# Designing a minibinder against a prefoldin subunit

The target is a prefoldin subunit: MRTTGERMDNMEQLQVVVNEVQSARQQLANLRAQVLELETTLESVKTQPADLALHQQMGGVMVEVSDREALVKELDQTLKALKEHLERFAGREAELLATYDQLKQMLSGSENA

The starting binder is: PRRITLIVILVRDGVVTATIIYRDDDDDDDVRVLSVRVPVGDDGPEAAIRRALRAARRRLRRL

This is the structural model for those sequences.
Amino acid sequence: MRTTGERMDNMEQLQVVVNEVQSARQQLANLRAQVLELETTLESVKTQPADLALHQQMGGVMVEVSDREALVKELDQTLKALKEHLERFAGREAELLATYDQLKQMLSGSENA
Amino acid sequence: PRRITLIVILVRDGVVTATIIYRDDDDDDDVRVLSVRVPVGDDGPEAAIRRALRAARRRLRRL
């Protein structure tokens, strides 16, 4: 005599997971926008005319960039780290979607039983 | 709190772009990025840089 109580618990769990999937998709879109922004910055640094200003700040000190190749390397490393962050979060979203599918199957199975 | 690790400032085509690279103190492995764009006004590019940095700091506080 646990069918109705189990269905209500599974329905509540499904709603929680739906909310988590929606939140994860918003955050994933935000991370993708950050990747695009950094890619745009990197391209702009690479194409900045030598006679136009380029500055950086590290550790609270603002300096004119004297070694643009070093800055490009730093930005490339940062872009790699950001893409790894994106990949980790995309993996978590995939896990949430698998949980959603599992709960949906359990609800369908519960109704048929 | 957020820790800024790099700010790149680029003045080009009458626009200042400040790109902020930062990390959360609680999550050192995850880098984050935001950009602010401010037009260079009649008061010149240095004033626009200051406005861009203030706008970036304000956005960081809202995050």

Every structure and outcome here is a computed prediction, untested by experiment.

## 1. I7L

Problem: What is the binding outcome of I7L, in the binder's first strand?

Solution: A predicted reduction, so the starting sequence remains the working design. Either residue pairs backbone to backbone with target Q57 and rests against it, and binder L6 even gains contact with target L71. The contacts do not explain the loss, though isoleucine's β-branched shape may suit the strand better.

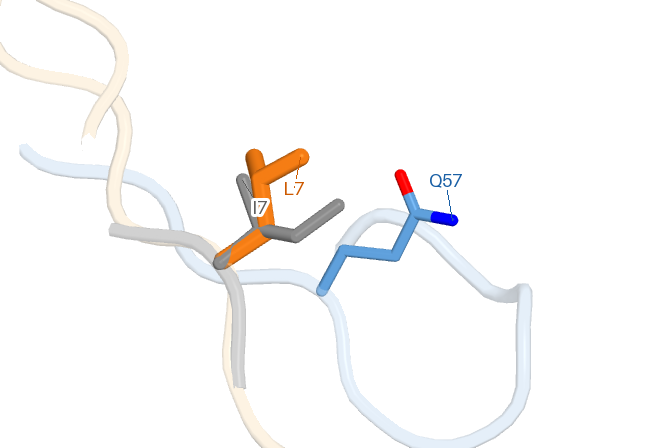
I7L beside target Q57, with the old side chain gray, the new one orange and the target's residues blue. These views use one predicted model apiece and draw its polar contacts as dashes; the text follows the consensus of the predictions, so the two can differ.

## 2. R12H/D30L/V31W

Problem: How should R12H/D30L/V31W rank against the working design?

Solution: Below it in predicted binding. In the first strand, H12 trades arginine's hydrogen bonds with target S44 and T47 for one with Q48. In the loop, L30 can neither hydrogen-bond to target H85 nor form a salt bridge with R88, and W31 shifts from target L82 to T78. Binder I7 also loses its backbone pairing. Lost polar contacts are a plausible cause, but no substitution can be blamed alone.

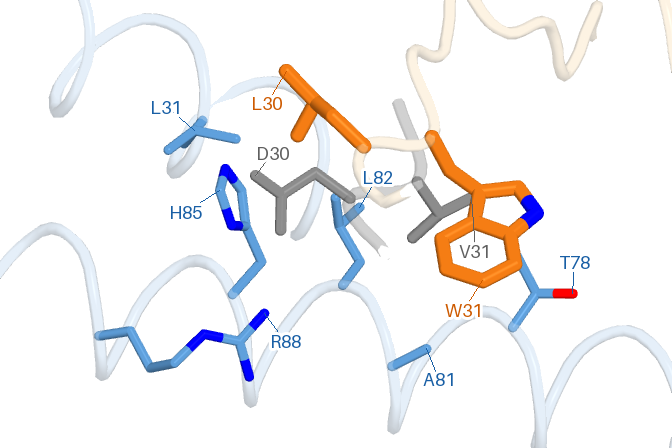
V31W and D30L with target T78, A81, L82, H85 and R88.

## 3. V33M

Problem: Does V33M weaken the interaction with the target?

Solution: Yes, it is predicted to. This third-strand position keeps its backbone hydrogen bond to target Q34, but methionine gives up target L82 and lies against Q34, E37 and L38. The compact valine probably fits better between the target's leucines.

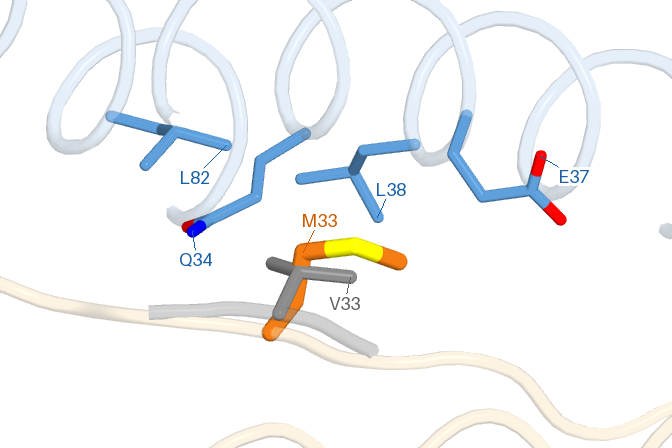
V33M among target Q34, E37, L38 and L82.

## 4. I49R

Problem: What does I49R do to the binder's affinity?

Solution: It raises the predicted affinity and joins the working design. From the binder's helix, I49 makes no lasting contact, whereas arginine reaches target H55 and M62. Its length and flat charged tip may let it lie along these side chains while staying partly in water. The gain comes despite binder L10 losing touch with target V45.

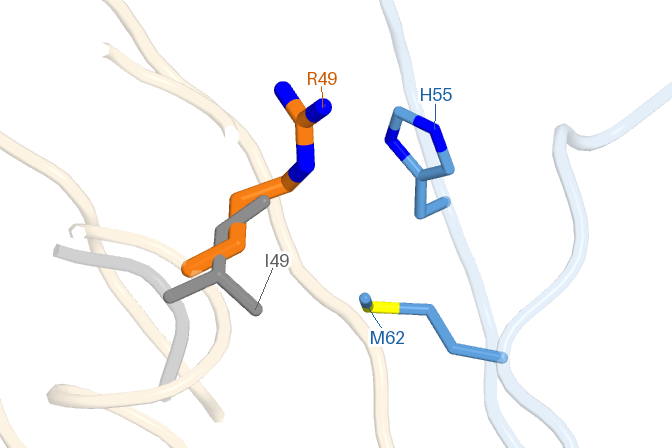
I49R with target H55 and M62.

## 5. D30N

Problem: After D30N, does the binder hold the target more or less avidly?

Solution: Apparently neither; modelled binding is about the same, and D30 stays. Asparagine keeps the loop's contacts with target H85 and replaces the salt bridge to R88 with a hydrogen bond. This suggests the negative charge is dispensable.

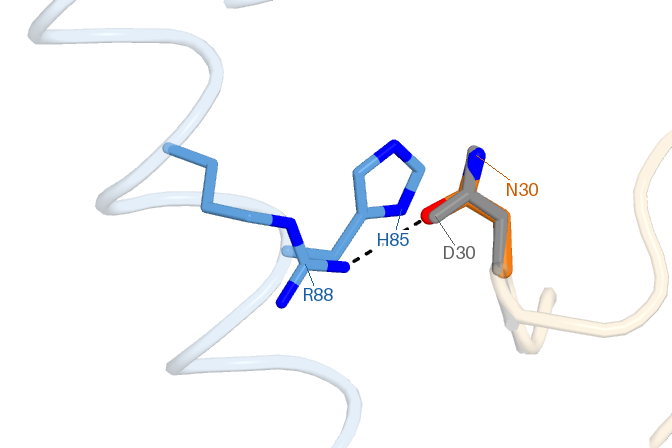
D30N with target H85 and R88.

## 6. L10I

Problem: What is the outcome of L10I for binding?

Solution: A predicted improvement, which is carried forward. Both isomers sit against target S44 and L54, so the local contacts offer no explanation. Elsewhere, binder R12 gains contact with target Q48, and binder L53 with target M62. Branching near the backbone may settle the first strand and subtly adjust the wider fit.

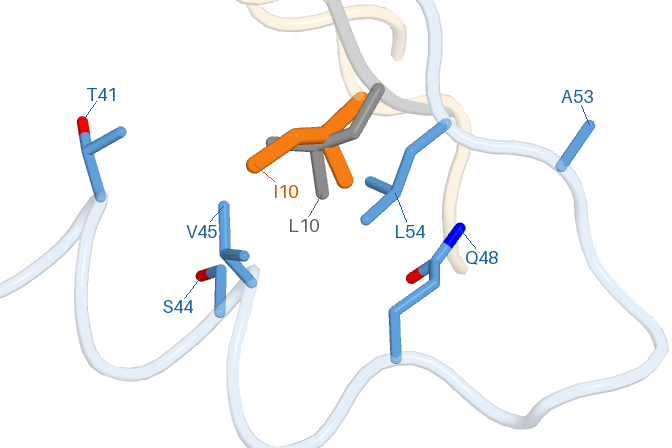
L10I among target S44, V45, Q48 and L54.

## 7. I9H/I10M/D30Q

Problem: Where should I9H/I10M/D30Q rank against the working design?

Solution: Below it in computed binding. H9 keeps isoleucine's contacts with target H55 and M62, while M10 extends to target V45 and Q48. However, Q30 lacks the salt bridge to target R88, and binder R57 loses a hydrogen bond to target Q57. Removing β-branched residues from the first strand may cost more than the extra reach returns, though the effects cannot be separated.

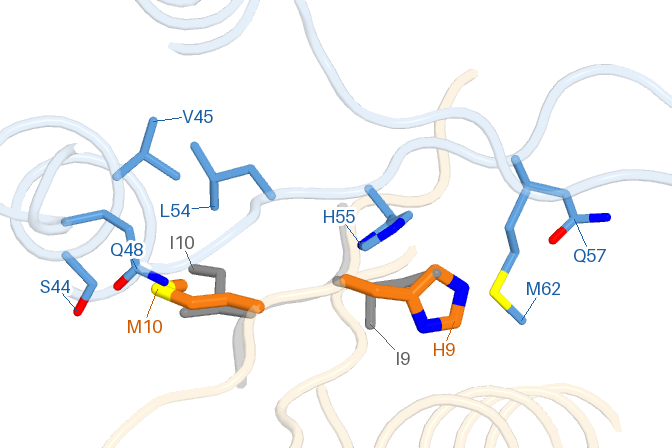
I10M and I9H with target S44, V45, Q48, L54, H55 and M62.

## 8. D30N

Problem: With I10 now in the binder, does D30N weaken the interaction?

Solution: No, the predicted interaction is essentially unaffected, and D30 again stays. N30 touches target H85 without hydrogen-bonding to it this time, and still bonds to target R88. A small neutral amide seems an adequate substitute for the acid.

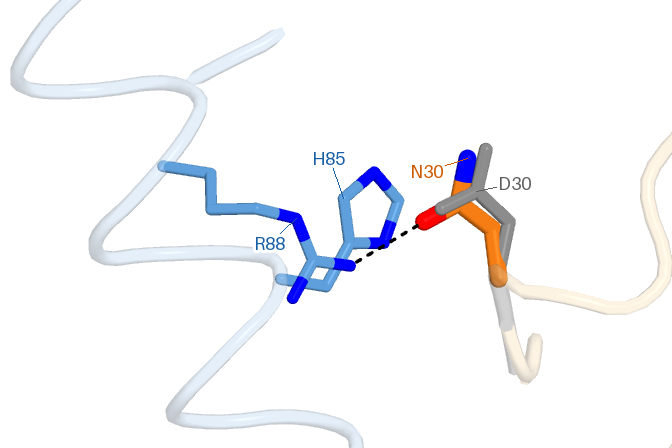
D30N beside target H85 and R88.

## 9. V8K/V31F/S35L

Problem: What does V8K/V31F/S35L do to affinity?

Solution: It lowers predicted affinity sharply. The mutant cannot be placed reliably on the target, so its contacts are unknown. Beforehand, V8 lies against target T41 and L71, V31 touches target A81 and L82, and S35 hydrogen-bonds to target E37. A buried lysine charge, an oversized ring or a missing hydroxyl could each contribute.

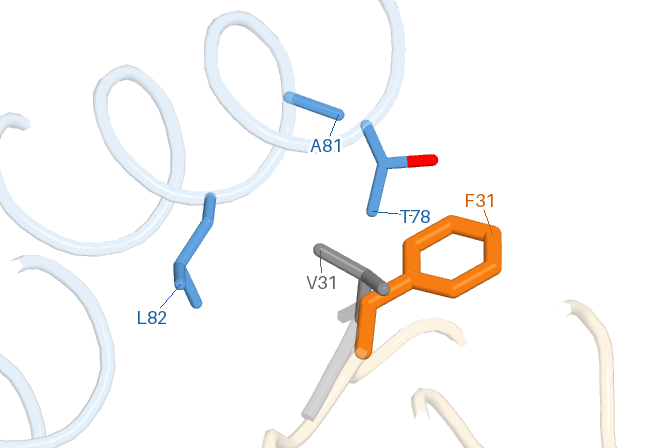
V31F, with the mutant laid onto the earlier design's pose, near target T78, A81 and L82.

## 10. V31I/R49E/L53M

Problem: After V31I/R49E/L53M, is binding more or less avid?

Solution: Less avid, the prediction suggests. I31 moves from target L82 to T78, and neighbouring D30 loses its salt bridge. On the binder's helix, E49 only grazes target H55, M53 loses target M62, and R57 no longer bonds to target Q57. A loosened helix contact may account for part of the decline.

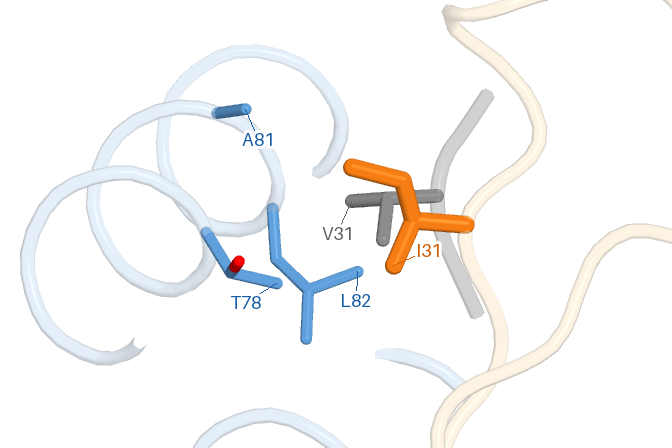
V31I with target T78, A81 and L82.

## 11. A47P

Problem: What binding outcome follows from A47P?

Solution: No meaningful predicted shift, so A47 stays. Neither residue touches the target persistently, although binder L53 loses contact with target M62. Proline often disrupts helices, but this position appears to tolerate it.

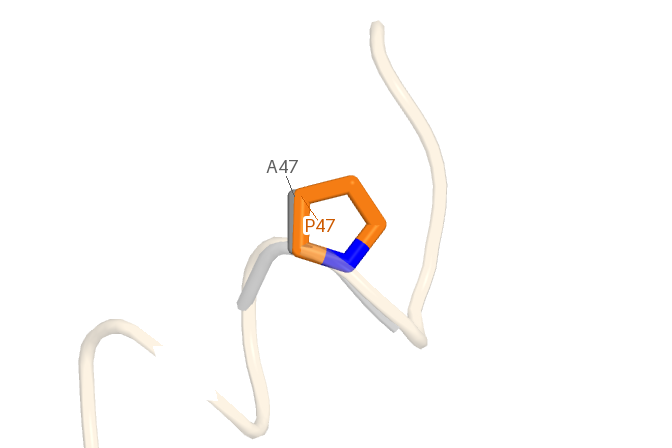
A47P, with no target residue close enough to be drawn.

## 12. L6S/R49V/R57L

Problem: How does L6S/R49V/R57L rank against the working design?

Solution: Far below it in predicted binding. In the first strand, S6 exchanges leucine's packing against target Q56 for a hydrogen bond. The shorter V49 and L57 let go of target H55, M62 and Q57, and binder L53 disengages too. The loss of these helix contacts is a likely cause, though L6S may share the blame.

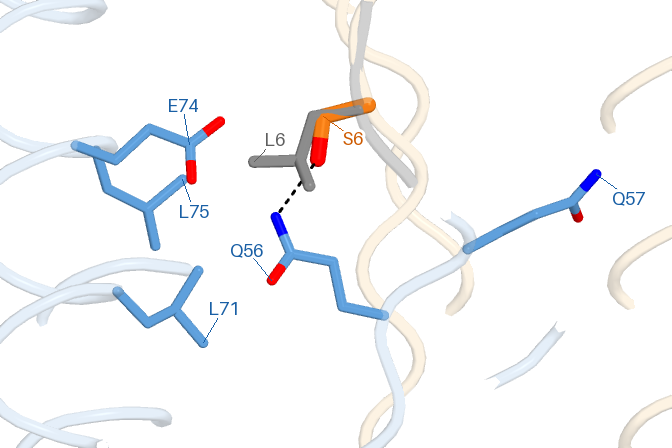
L6S with target Q56, Q57, L71, E74 and L75.

## 13. R49I

Problem: Does R49I weaken the interaction?

Solution: Yes, the modelled interaction weakens. Isoleucine loses target H55 and only brushes M62, while binder L53 and R57 lose their contacts with target M62 and Q57. This reversal of mutant 4 supports the idea that arginine's reach helps hold the helix against the target.

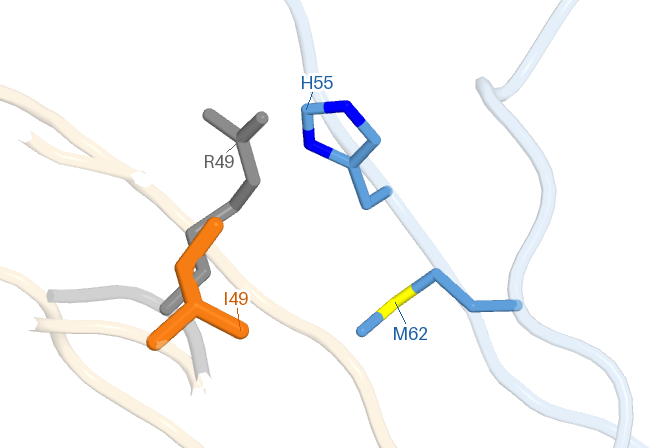
R49I with target H55 and M62.

## 14. I9V/V11T/L53V

Problem: What does I9V/V11T/L53V do to affinity?

Solution: It raises predicted affinity, and all three substitutions enter the working design. V9 retains target H55 and M62, and T11 keeps the backbone hydrogen bond to target Q48. On the helix, V53 meets target Q57 instead of M62, R57 switches from target Q57 to the backbone of G59, and R49 releases target M62. Binder I10 gains target V45. Smaller side chains may allow a closer fit, but no substitution earns the credit alone.

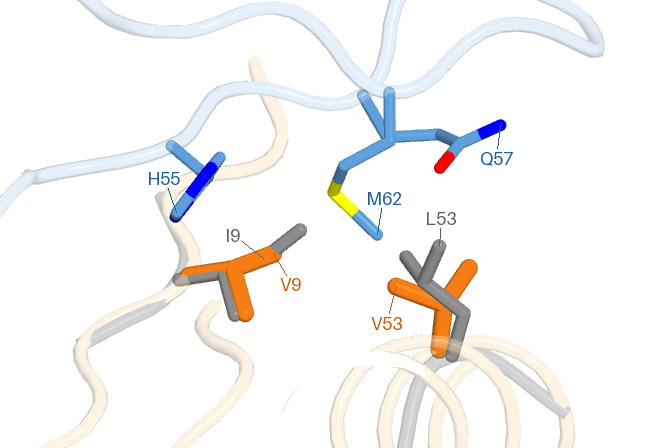
I9V and L53V with target H55, Q57 and M62.

## 15. I7R

Problem: After I7R, does the binder bind more or less avidly?

Solution: Far less avidly, by prediction. R7 preserves the contacts with target Q57, so the changes lie elsewhere. Binder I10, R12 and I21 lose their packing against target V45, T47 and T78 respectively, although binder L6 and R12 gain other contacts. A long, charged side chain may shift how the whole sheet sits.

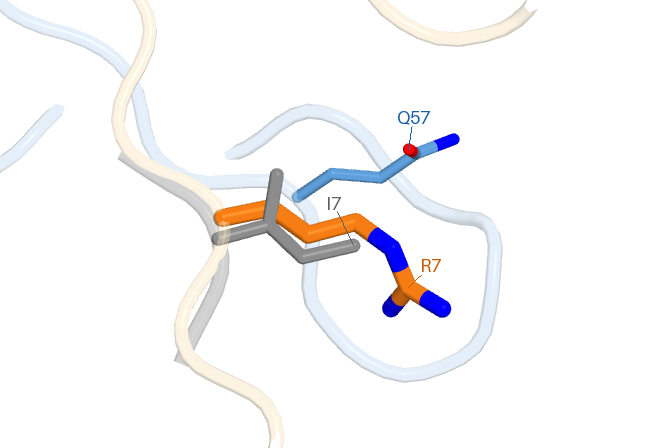
I7R beside target Q57.

## 16. I7V/V8M/S35L

Problem: What is the binding outcome of I7V/V8M/S35L?

Solution: A large predicted reduction. V7 still pairs with target Q57, and M8 spreads beyond target L71 to T41 and L75. Yet L35 cannot hydrogen-bond to target E37, binder T19 loses its bond to target T41, and binder L6 and V9 stop resting on target E74 and H55. Crowding by methionine and the missing serine hydroxyl are both plausible causes.

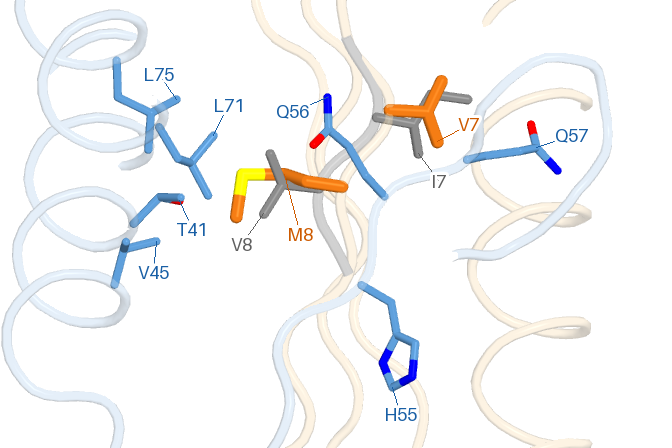
V8M and I7V with target T41, H55, Q57, L71 and L75.

## The final design and what the target wants

The best design is mutant 14, which carries I9V/L10I/V11T/I49R/L53V and is predicted to bind far better than the start: PRRITLIVVITRDGVVTATIIYRDDDDDDDVRVLSVRVPVGDDGPEAARRRAVRAARRRLRRL

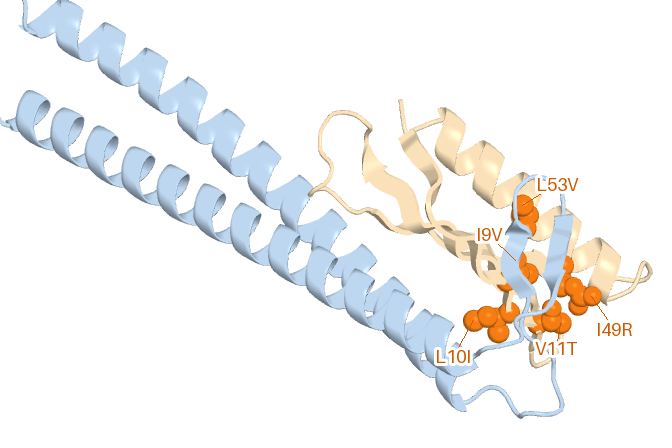
The final complex, with the target pale blue, the binder pale orange and the side chains that differ from the start as orange spheres.

The predictions favor a first strand that pairs its backbone with target H55 and Q57 and carries compact, β-branched side chains at binder positions 7 to 11. Isoleucine does better than leucine at both 7 and 10. On the binder's helix, they favor a long arginine at 49 that reaches target H55, with V53 and R57 meeting target Q57 and G59.

Against the target's helices, the favored design uses small hydrophobic residues, V31 on target A81 and L82 and V33 on target L38. Polar partners surround them: binder R12 with target S44 and T47, binder T19 with target T41, and binder S35 and R37 with target E37. Binder position 30 accepts aspartate or asparagine beside target H85.

The predictions argue against arginine at binder position 7, methionine at 33 and isoleucine at 49. Less certainly, since these appear only in combinations, they disfavor larger residues at 8 and 31 and leucine at 35. Extra reach helps from the helix, but in the strands it can add contacts while predicted binding falls.